# Mutational analysis of a minibinder against a TfoX N-terminal domain-containing protein

The target was a TfoX N-terminal domain-containing protein from the FCB group.

Target sequence: MAKIKTEALIAELEEAASQLGLKVIYEKGDFVGGYCILRAEKLIVINKRFDLRHRASTLARSLAEVGIENLFLKPAVRSFIEEEMETANENTRNKRTES

Starting binder sequence: SLDNYKQEFFGLEVPLENGGEKATFLLILSENKNEKTPKVYIKKLDEYASEISEDEIKELAKKFMKEEYGITVEAYVLSDDD

In silico complex, binder last:
């Protein structure tokens, strides 16, 4: 099974963002980052204070919010995006089921 | 840590004095549970944003946050380079 290095994964996620017309912004600050829309601008904000793994997670979750069904992605990249969404959904599901 | 921050994104458009163009900025509001004063980070989004001095856009962003949302903030202009 082929492994993908985080640097290469980020490059693939950035390419996916470009194909979707998203502008990726890298900045330092006290913020989480994520996907936002300002008028006609679709943006992904990445906080450079986080390590590469967290940056990849933010990119993947942002891409999933937009939708990746119309992109051609390497299987490892698509799996990473899907796994990040699954992890986020499991955390939300576990918090809600104990009411 | 990601769980210590509450954030929101805003767009701010500032008309230039020439009347035909607008400078566009991204505002990133960041609230840390352990800090009393929220921060707003200001990112220039277009070429016209450079027509506005950093001191002026900080004041405009503070005014925007106060008038629209009742929030007093510290403002920081993000650099174009890393």
């Amino acid at each position: 099974m082929a492994k993908i290095k985080t640097e290469a994964l980020i490059a693939e996620l950035e390419e996916a963002a470009s194909q979707l017309g998203l502008k990726v912004i890298y900045e330092k600050g006290d913020f989480v980052g994520g996907y936002c829309i300002l008028r006609a601008e679709k943006l992904i904000v990445i906080n450079k204070r986080f390590d590469l793994r967290h940056r990849a997670s933010t990119l993947a979750r942002s891409l999933a919010e937009v939708g990746i069904e119309n992109l051609f992605l390497k299987p490892a990249v698509r799996s990473f995006i899907e796994e990040e969404m699954e992890t986020a959904n499991e955390n939300t599901r576990n918090k809600r089921t104990e009411s | 840590s990601l769980d210590n921050y509450k954030q929101e994104f805003f767009g701010l458009e500032v008309p230039l004095e020439n009347g035909g163009e607008k400078a566009t900025f991204l505002l990133i509001l960041s609230e840390n549970k352990n800090e009393k004063t929220p921060k707003v980070y200001i990112k220039k989004l277009d070429e016209y944003a450079s027509e506005i001095s950093e001191d002026e856009i900080k004041e405009l962003a503070k005014k925007f946050m106060k008038e629209e949302y009742g929030i007093t903030v510290e403002a920081y202009v993000l650099s174009d380079d890393d």

All structures and binding effects described here were computed from models of the complex, not measured.

## 1. L26Y

The L26Y mutation was predicted to diminish binding relative to the starting design, which remained the template. L26, on the binder's second strand, had packed against target L38. The variant gave no reliable model of the complex, but a larger ring with a polar hydroxyl may fit this aliphatic contact poorly.

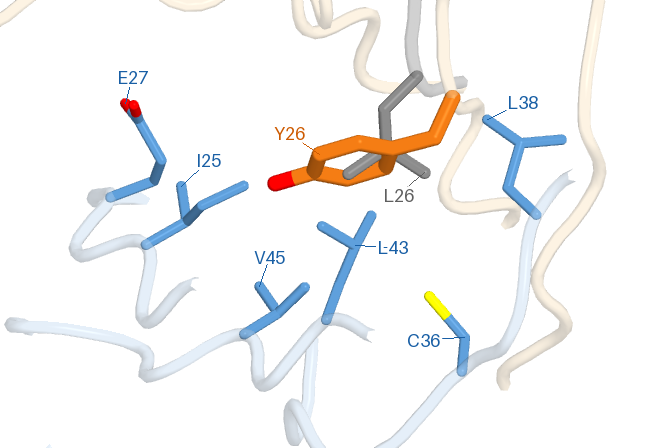
L26Y near target I25, L38, L43 and V45, with the old side chain in gray, the new one in orange and target residues in blue. Here and below, any dashes link polar atoms that lie close in one sampled model; the discussion ignores those that don't recur across predictions.

## 2. E13Q, K39E and S79Y

Together, E13Q, K39E and S79Y were expected to reduce affinity and were discarded. Binder E13 had formed a salt bridge with target R39, and binder K39 with target D30, while S79 only grazed target E27. No dependable binding geometry emerged. Neutralizing one charge and reversing another plausibly cost both bridges, although the individual effects could not be separated.

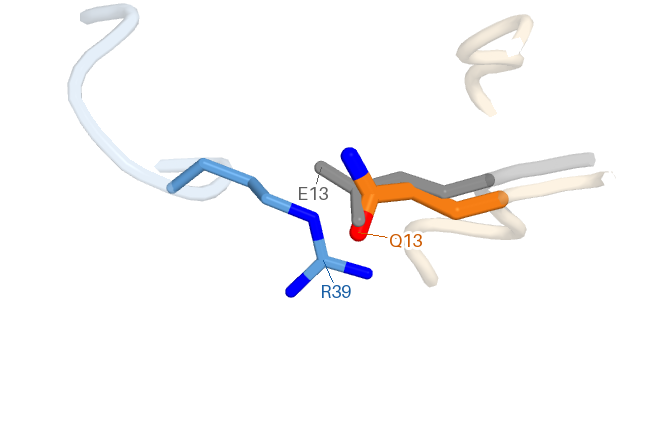
E13Q beside target R39.

## 3. S79K

S79K left predicted binding essentially unchanged and was not adopted. At this binder loop position, lysine, like serine, made only glancing contact with target E27. The opposite charges did not form a salt bridge.

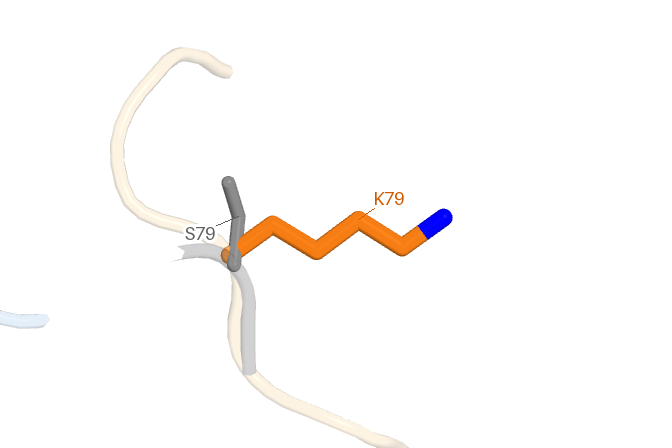
S79K, with no target residue near enough to be shown.

## 4. N18D

Little change in affinity was expected from N18D, so the template stood. Neither asparagine nor aspartate in this binder loop made persistent contact with the target, leaving the added charge without a partner across the interface.

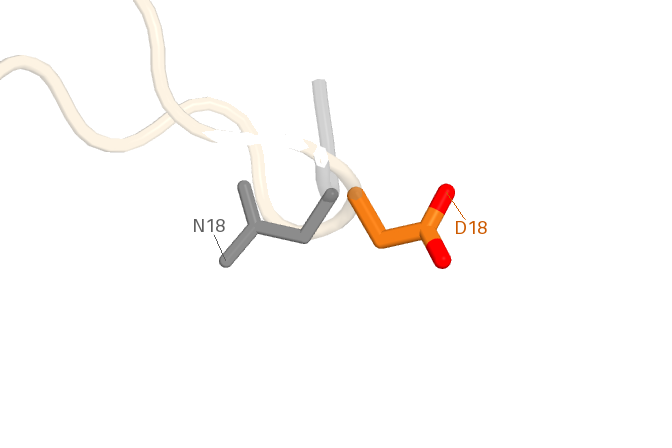
N18D, with no target residue within drawing range.

## 5. F9M, F25H and S30N

A variant combining F9M, F25H and S30N was predicted to diminish binding and was set aside. In the template, F9 on the first strand lay against target G33, C36 and V45. On the second strand, F25 brushed target L38, and S30 hydrogen-bonded to the backbone of target D30. The variant could not be placed with confidence. Loss of the F9 ring was a possible cause, but the other mutations may also have contributed.

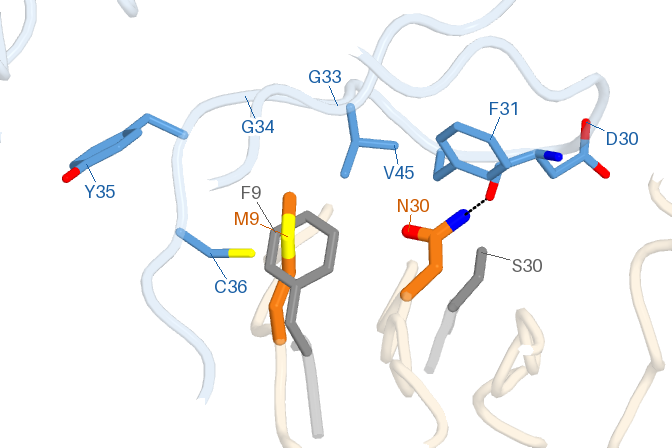
F9M and S30N among target D30, F31, G33, C36 and V45.

## 6. G11E

G11E was predicted to boost binding, and this variant became the template. Glycine on the binder's first strand had scarcely reached target L38. Glutamate packed against target L38 and R39, hydrogen-bonded to the R39 backbone and formed a salt bridge with its side chain. The methylene groups of glutamate can lie along a hydrophobic neighbor while its carboxylate engages polar groups, which probably suited this mixed surface. Binder K43 lost its packing against target I25.

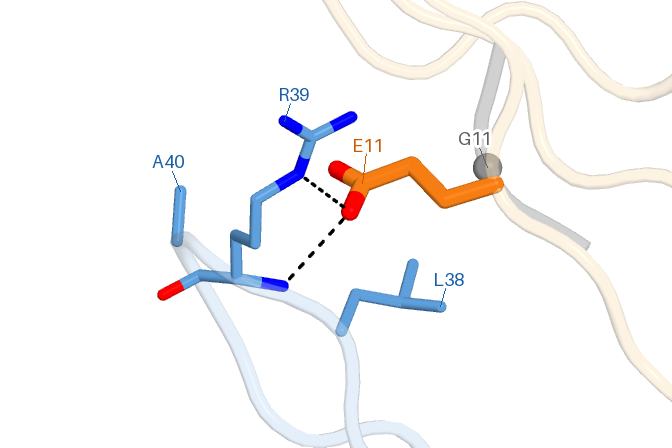
G11E next to target L38, R39 and A40.

## 7. E11A

E11A was expected to reduce affinity sharply, and E11 was retained. Alanine still touched target L38 but lost the packing, hydrogen bond and salt bridge with target R39. A new hydrogen bond from binder Y41 to target D30 did not compensate. This suggested that glutamate's benefit came mainly from engaging R39.

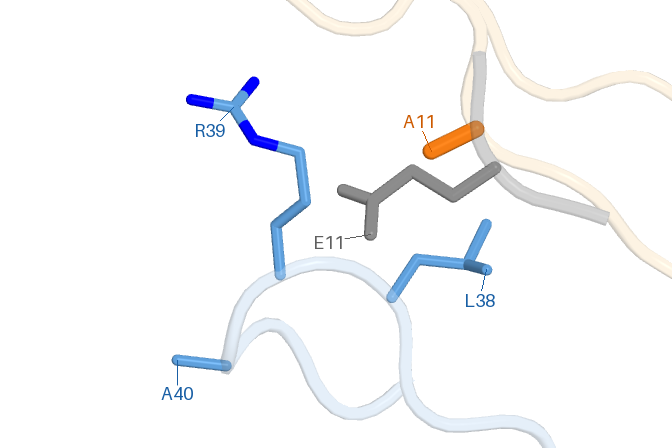
E11A alongside target L38, R39 and A40.

## 8. L78F

The L78F mutation was expected to enhance affinity and was incorporated into the template. Leucine in this loop near the binder's C terminus had packed against target E27. Phenylalanine kept that contact and also reached target F31. The larger ring probably extended the nonpolar cluster around F31, which binder I28 and Y41 already contacted.

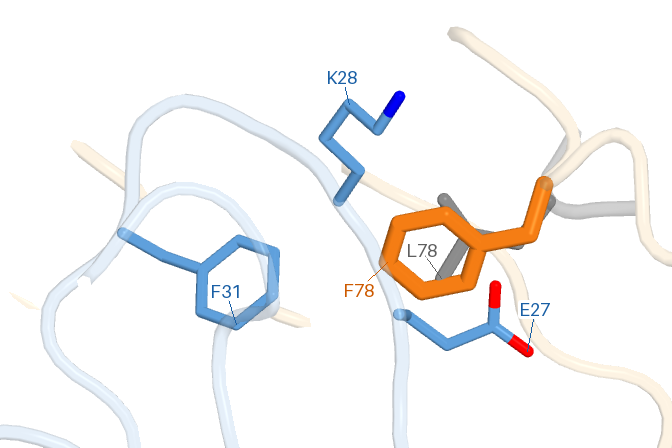
L78F with target E27, K28 and F31.

## 9. K43E, L45W and F78D

The combination of K43E, L45W and F78D was predicted to diminish binding severely and was rejected. Binder K43, on the third strand, had packed against target I25 and E27 and formed a salt bridge with the latter. Binder L45 had lightly touched target K23, L38, E41 and L43, and F78 had rested on target E27 and F31. No reliable complex was obtained. Placing acidic residues near E27 while removing the ring beside F31 offered a likely explanation, though the bulky tryptophan could also have interfered.

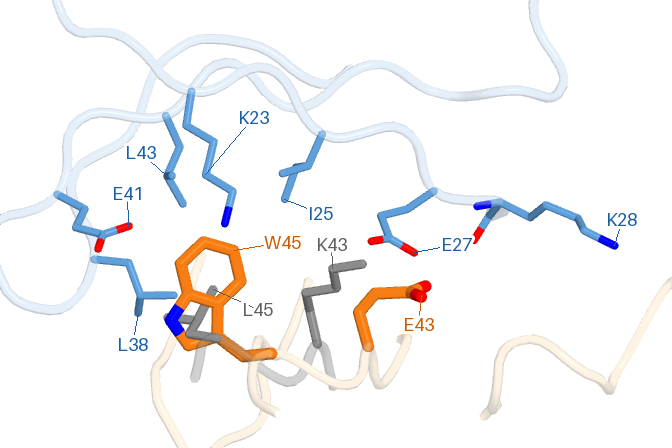
L45W and K43E near target K23, I25, E27, L38, E41 and L43.

## 10. S30F

Predicted binding was about the same with S30F, and the template kept its serine. Binder S30 had hydrogen-bonded to the backbone of target D30 and packed against target F31. Phenylalanine gave up the hydrogen bond but packed against both residues, so the added surface may have offset the loss.

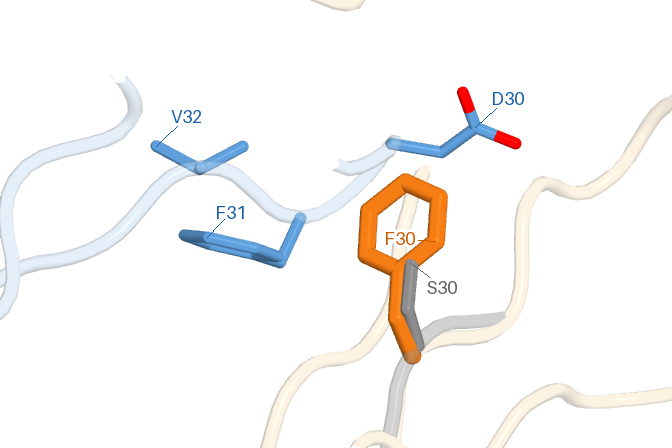
S30F beside target D30, F31 and V32.

## 11. L2H, E11M and K39Y

Introducing L2H, E11M and K39Y was expected to reduce affinity greatly, and none was carried forward. Binder position 2 lost its packing against target F50, and position 39 lost its salt bridge with target D30. M11 packed against target L38, R39 and E41 but lacked glutamate's polar bonds to R39. Elsewhere, binder L26 lost contact with target L38, while binder L45 gained a backbone hydrogen bond to target K23. With so many losses, no single mutation could be held responsible.

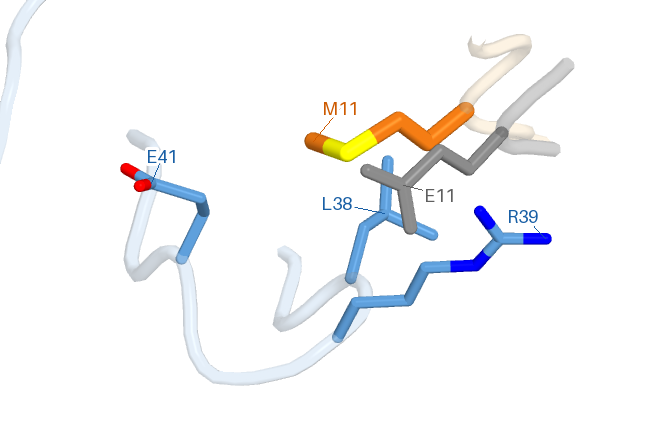
E11M with target L38, R39 and E41.

## 12. Q7M

A large drop in affinity was expected for Q7M, leaving the template unchanged. Q7, on the binder's first strand, had packed against target V32 and G33 and hydrogen-bonded to their backbone. Methionine preserved the packing and added target F31, but the hydrogen bonds disappeared. Binder D82 also came close to the like-charged target E27. The exposed backbone of this target loop apparently needed a polar partner more than extra hydrophobic contact.

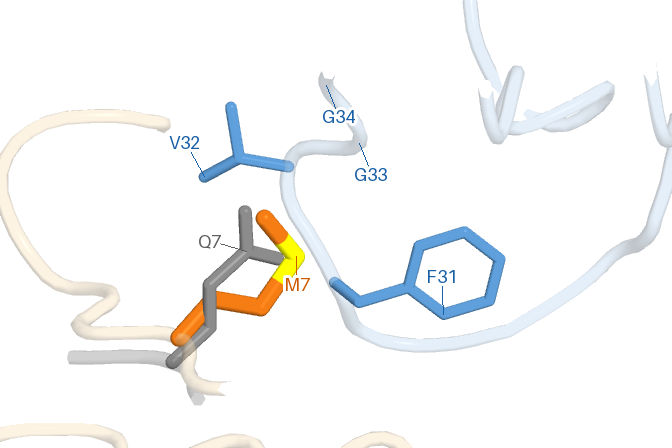
Q7M against target F31, V32, G33 and G34.

## 13. L29Y, N34K and E47K

L29Y, N34K and E47K were jointly predicted to boost binding, and all three entered the template. These binder positions, in the second strand, a loop and the first helix respectively, had no lasting target contact before or after mutation. Elsewhere, binder Y5 and N32 gained hydrogen bonds to target D30. The effect may therefore have been indirect, through the binder's conformation or overall charge, and could not be assigned to any one mutation.

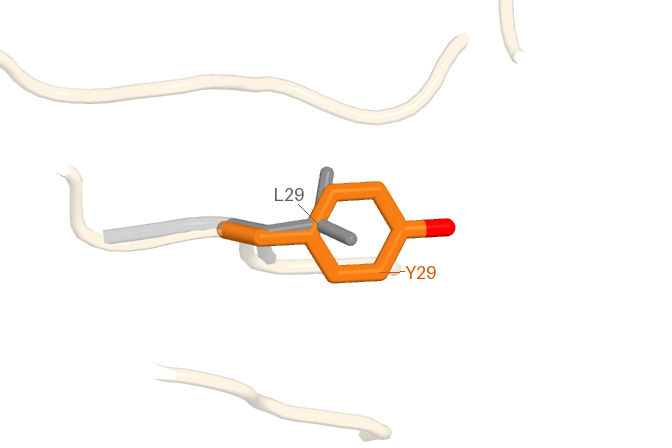
L29Y, with no target residue close enough to appear.

## 14. F9Y, E13K and L45F

The variant carrying F9Y, E13K and L45F was predicted to diminish binding substantially and was dropped. Y9 still packed against target C36 and V45, and exchanged packing on target G33 for hydrogen bonds to the backbone of G33 and G34. F45 made fuller contact with target L38, E41 and L43 than leucine had. However, K13 replaced the salt bridge to target R39 with a like-charge pairing, and binder E11 lost its hydrogen bond to the R39 backbone. Disruption around R39 plausibly outweighed the new contacts, although none of these mutations was tested alone.

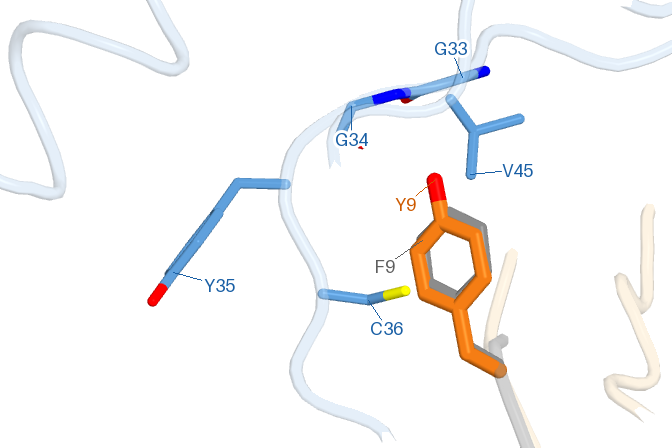
F9Y near target G33, G34, C36 and V45.

## 15. E11Y

With E11Y, affinity was expected to fall steeply, so glutamate stayed. In the current template, E11 packed against target L38 and hydrogen-bonded to the backbone of target R39. Tyrosine packed against both but lost that bond. Binder Y5 also lost contact with target F31, and binder N32 its hydrogen bond to target D30. As with alanine and methionine, packing did not appear to replace the carboxylate.

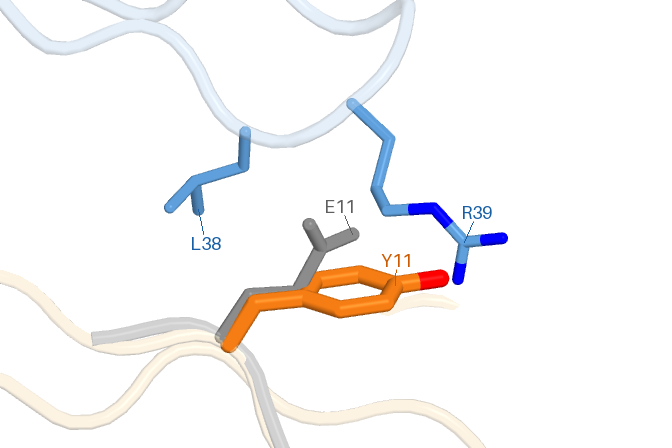
E11Y beside target L38 and R39.

## 16. F9V

F9V was predicted to diminish binding markedly and was not kept. Binder F9 had covered target G33, C36 and V45, whereas the valine variant yielded no trustworthy arrangement of the complex. A short, branched side chain probably could not span this patch, where the target's glycine leaves room for a flat ring.

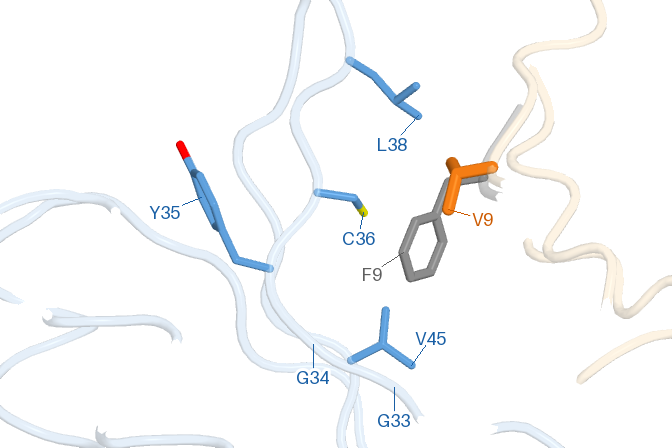
F9V amid target G33, C36, L38 and V45.

## 17. F78Y

The F78Y mutation was expected to reduce affinity strongly, and F78 was preserved. Tyrosine kept the packing on target E27, but left target F31 to pack against target K28 and hydrogen-bond to its backbone. Binder L2 lost contact with target V32, and binder Y5 and N32 lost their hydrogen bonds to target D30. The hydroxyl may have drawn the ring away from F31 and unsettled the neighboring interface.

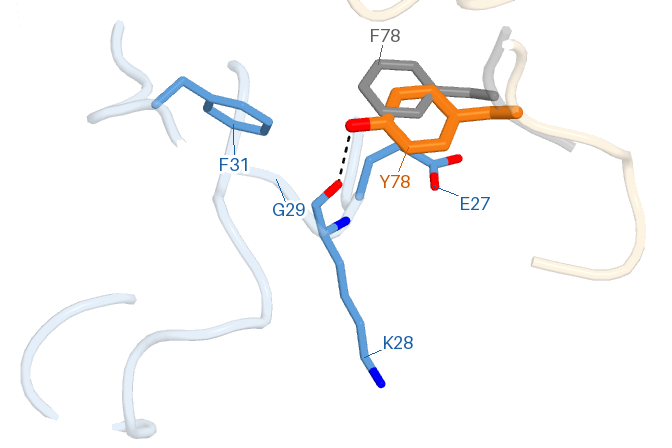
F78Y with target E27, K28, G29 and F31.

## Final design and target preferences

The best design was variant 13, which carried G11E, L29Y, N34K, E47K and L78F. Its interface was modelled with confidence, and it was predicted to bind far better than the starting design.

Final binder sequence: SLDNYKQEFFELEVPLENGGEKATFLLIYSENKKEKTPKVYIKKLDKYASEISEDEIKELAKKFMKEEYGITVEAYVFSDDD

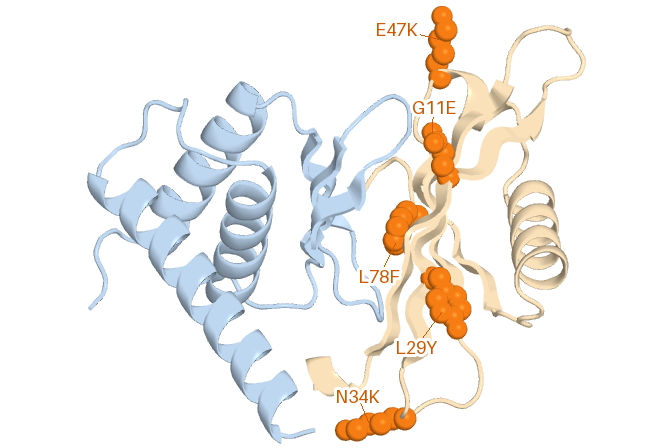
The whole final complex, with the target in pale blue, the binder in pale orange and side chains that differ from the starting design as orange spheres.

The predictions favored a binder whose first strand matched the target from V32 to R39. This meant glutamine at position 7 for the backbone of target V32 and G33, phenylalanine at 9 over target G33, C36 and V45, and glutamate at 11 against target L38 and R39. Nearby, leucine was preferred to tyrosine at binder position 26. Target F31 favored nonpolar partners, notably phenylalanine at binder position 78, alongside I28 and Y41.

Complementary charges surrounded this core, with binder E13 paired to target R39, binder K39 to target D30 and binder K43 to target E27. The models supported keeping these pairs, though each was altered only in combination with other mutations. Binder Y5 and N32 supplied further hydrogen bonds to target D30, while positions 18, 30 and 79 tolerated the single substitutions tried.

The predictions argued against trading the polar bonds at binder positions 7 and 11 for packing alone, shrinking the ring at 9, adding a hydroxyl at 78, or placing like charges opposite target E27, D30 or R39.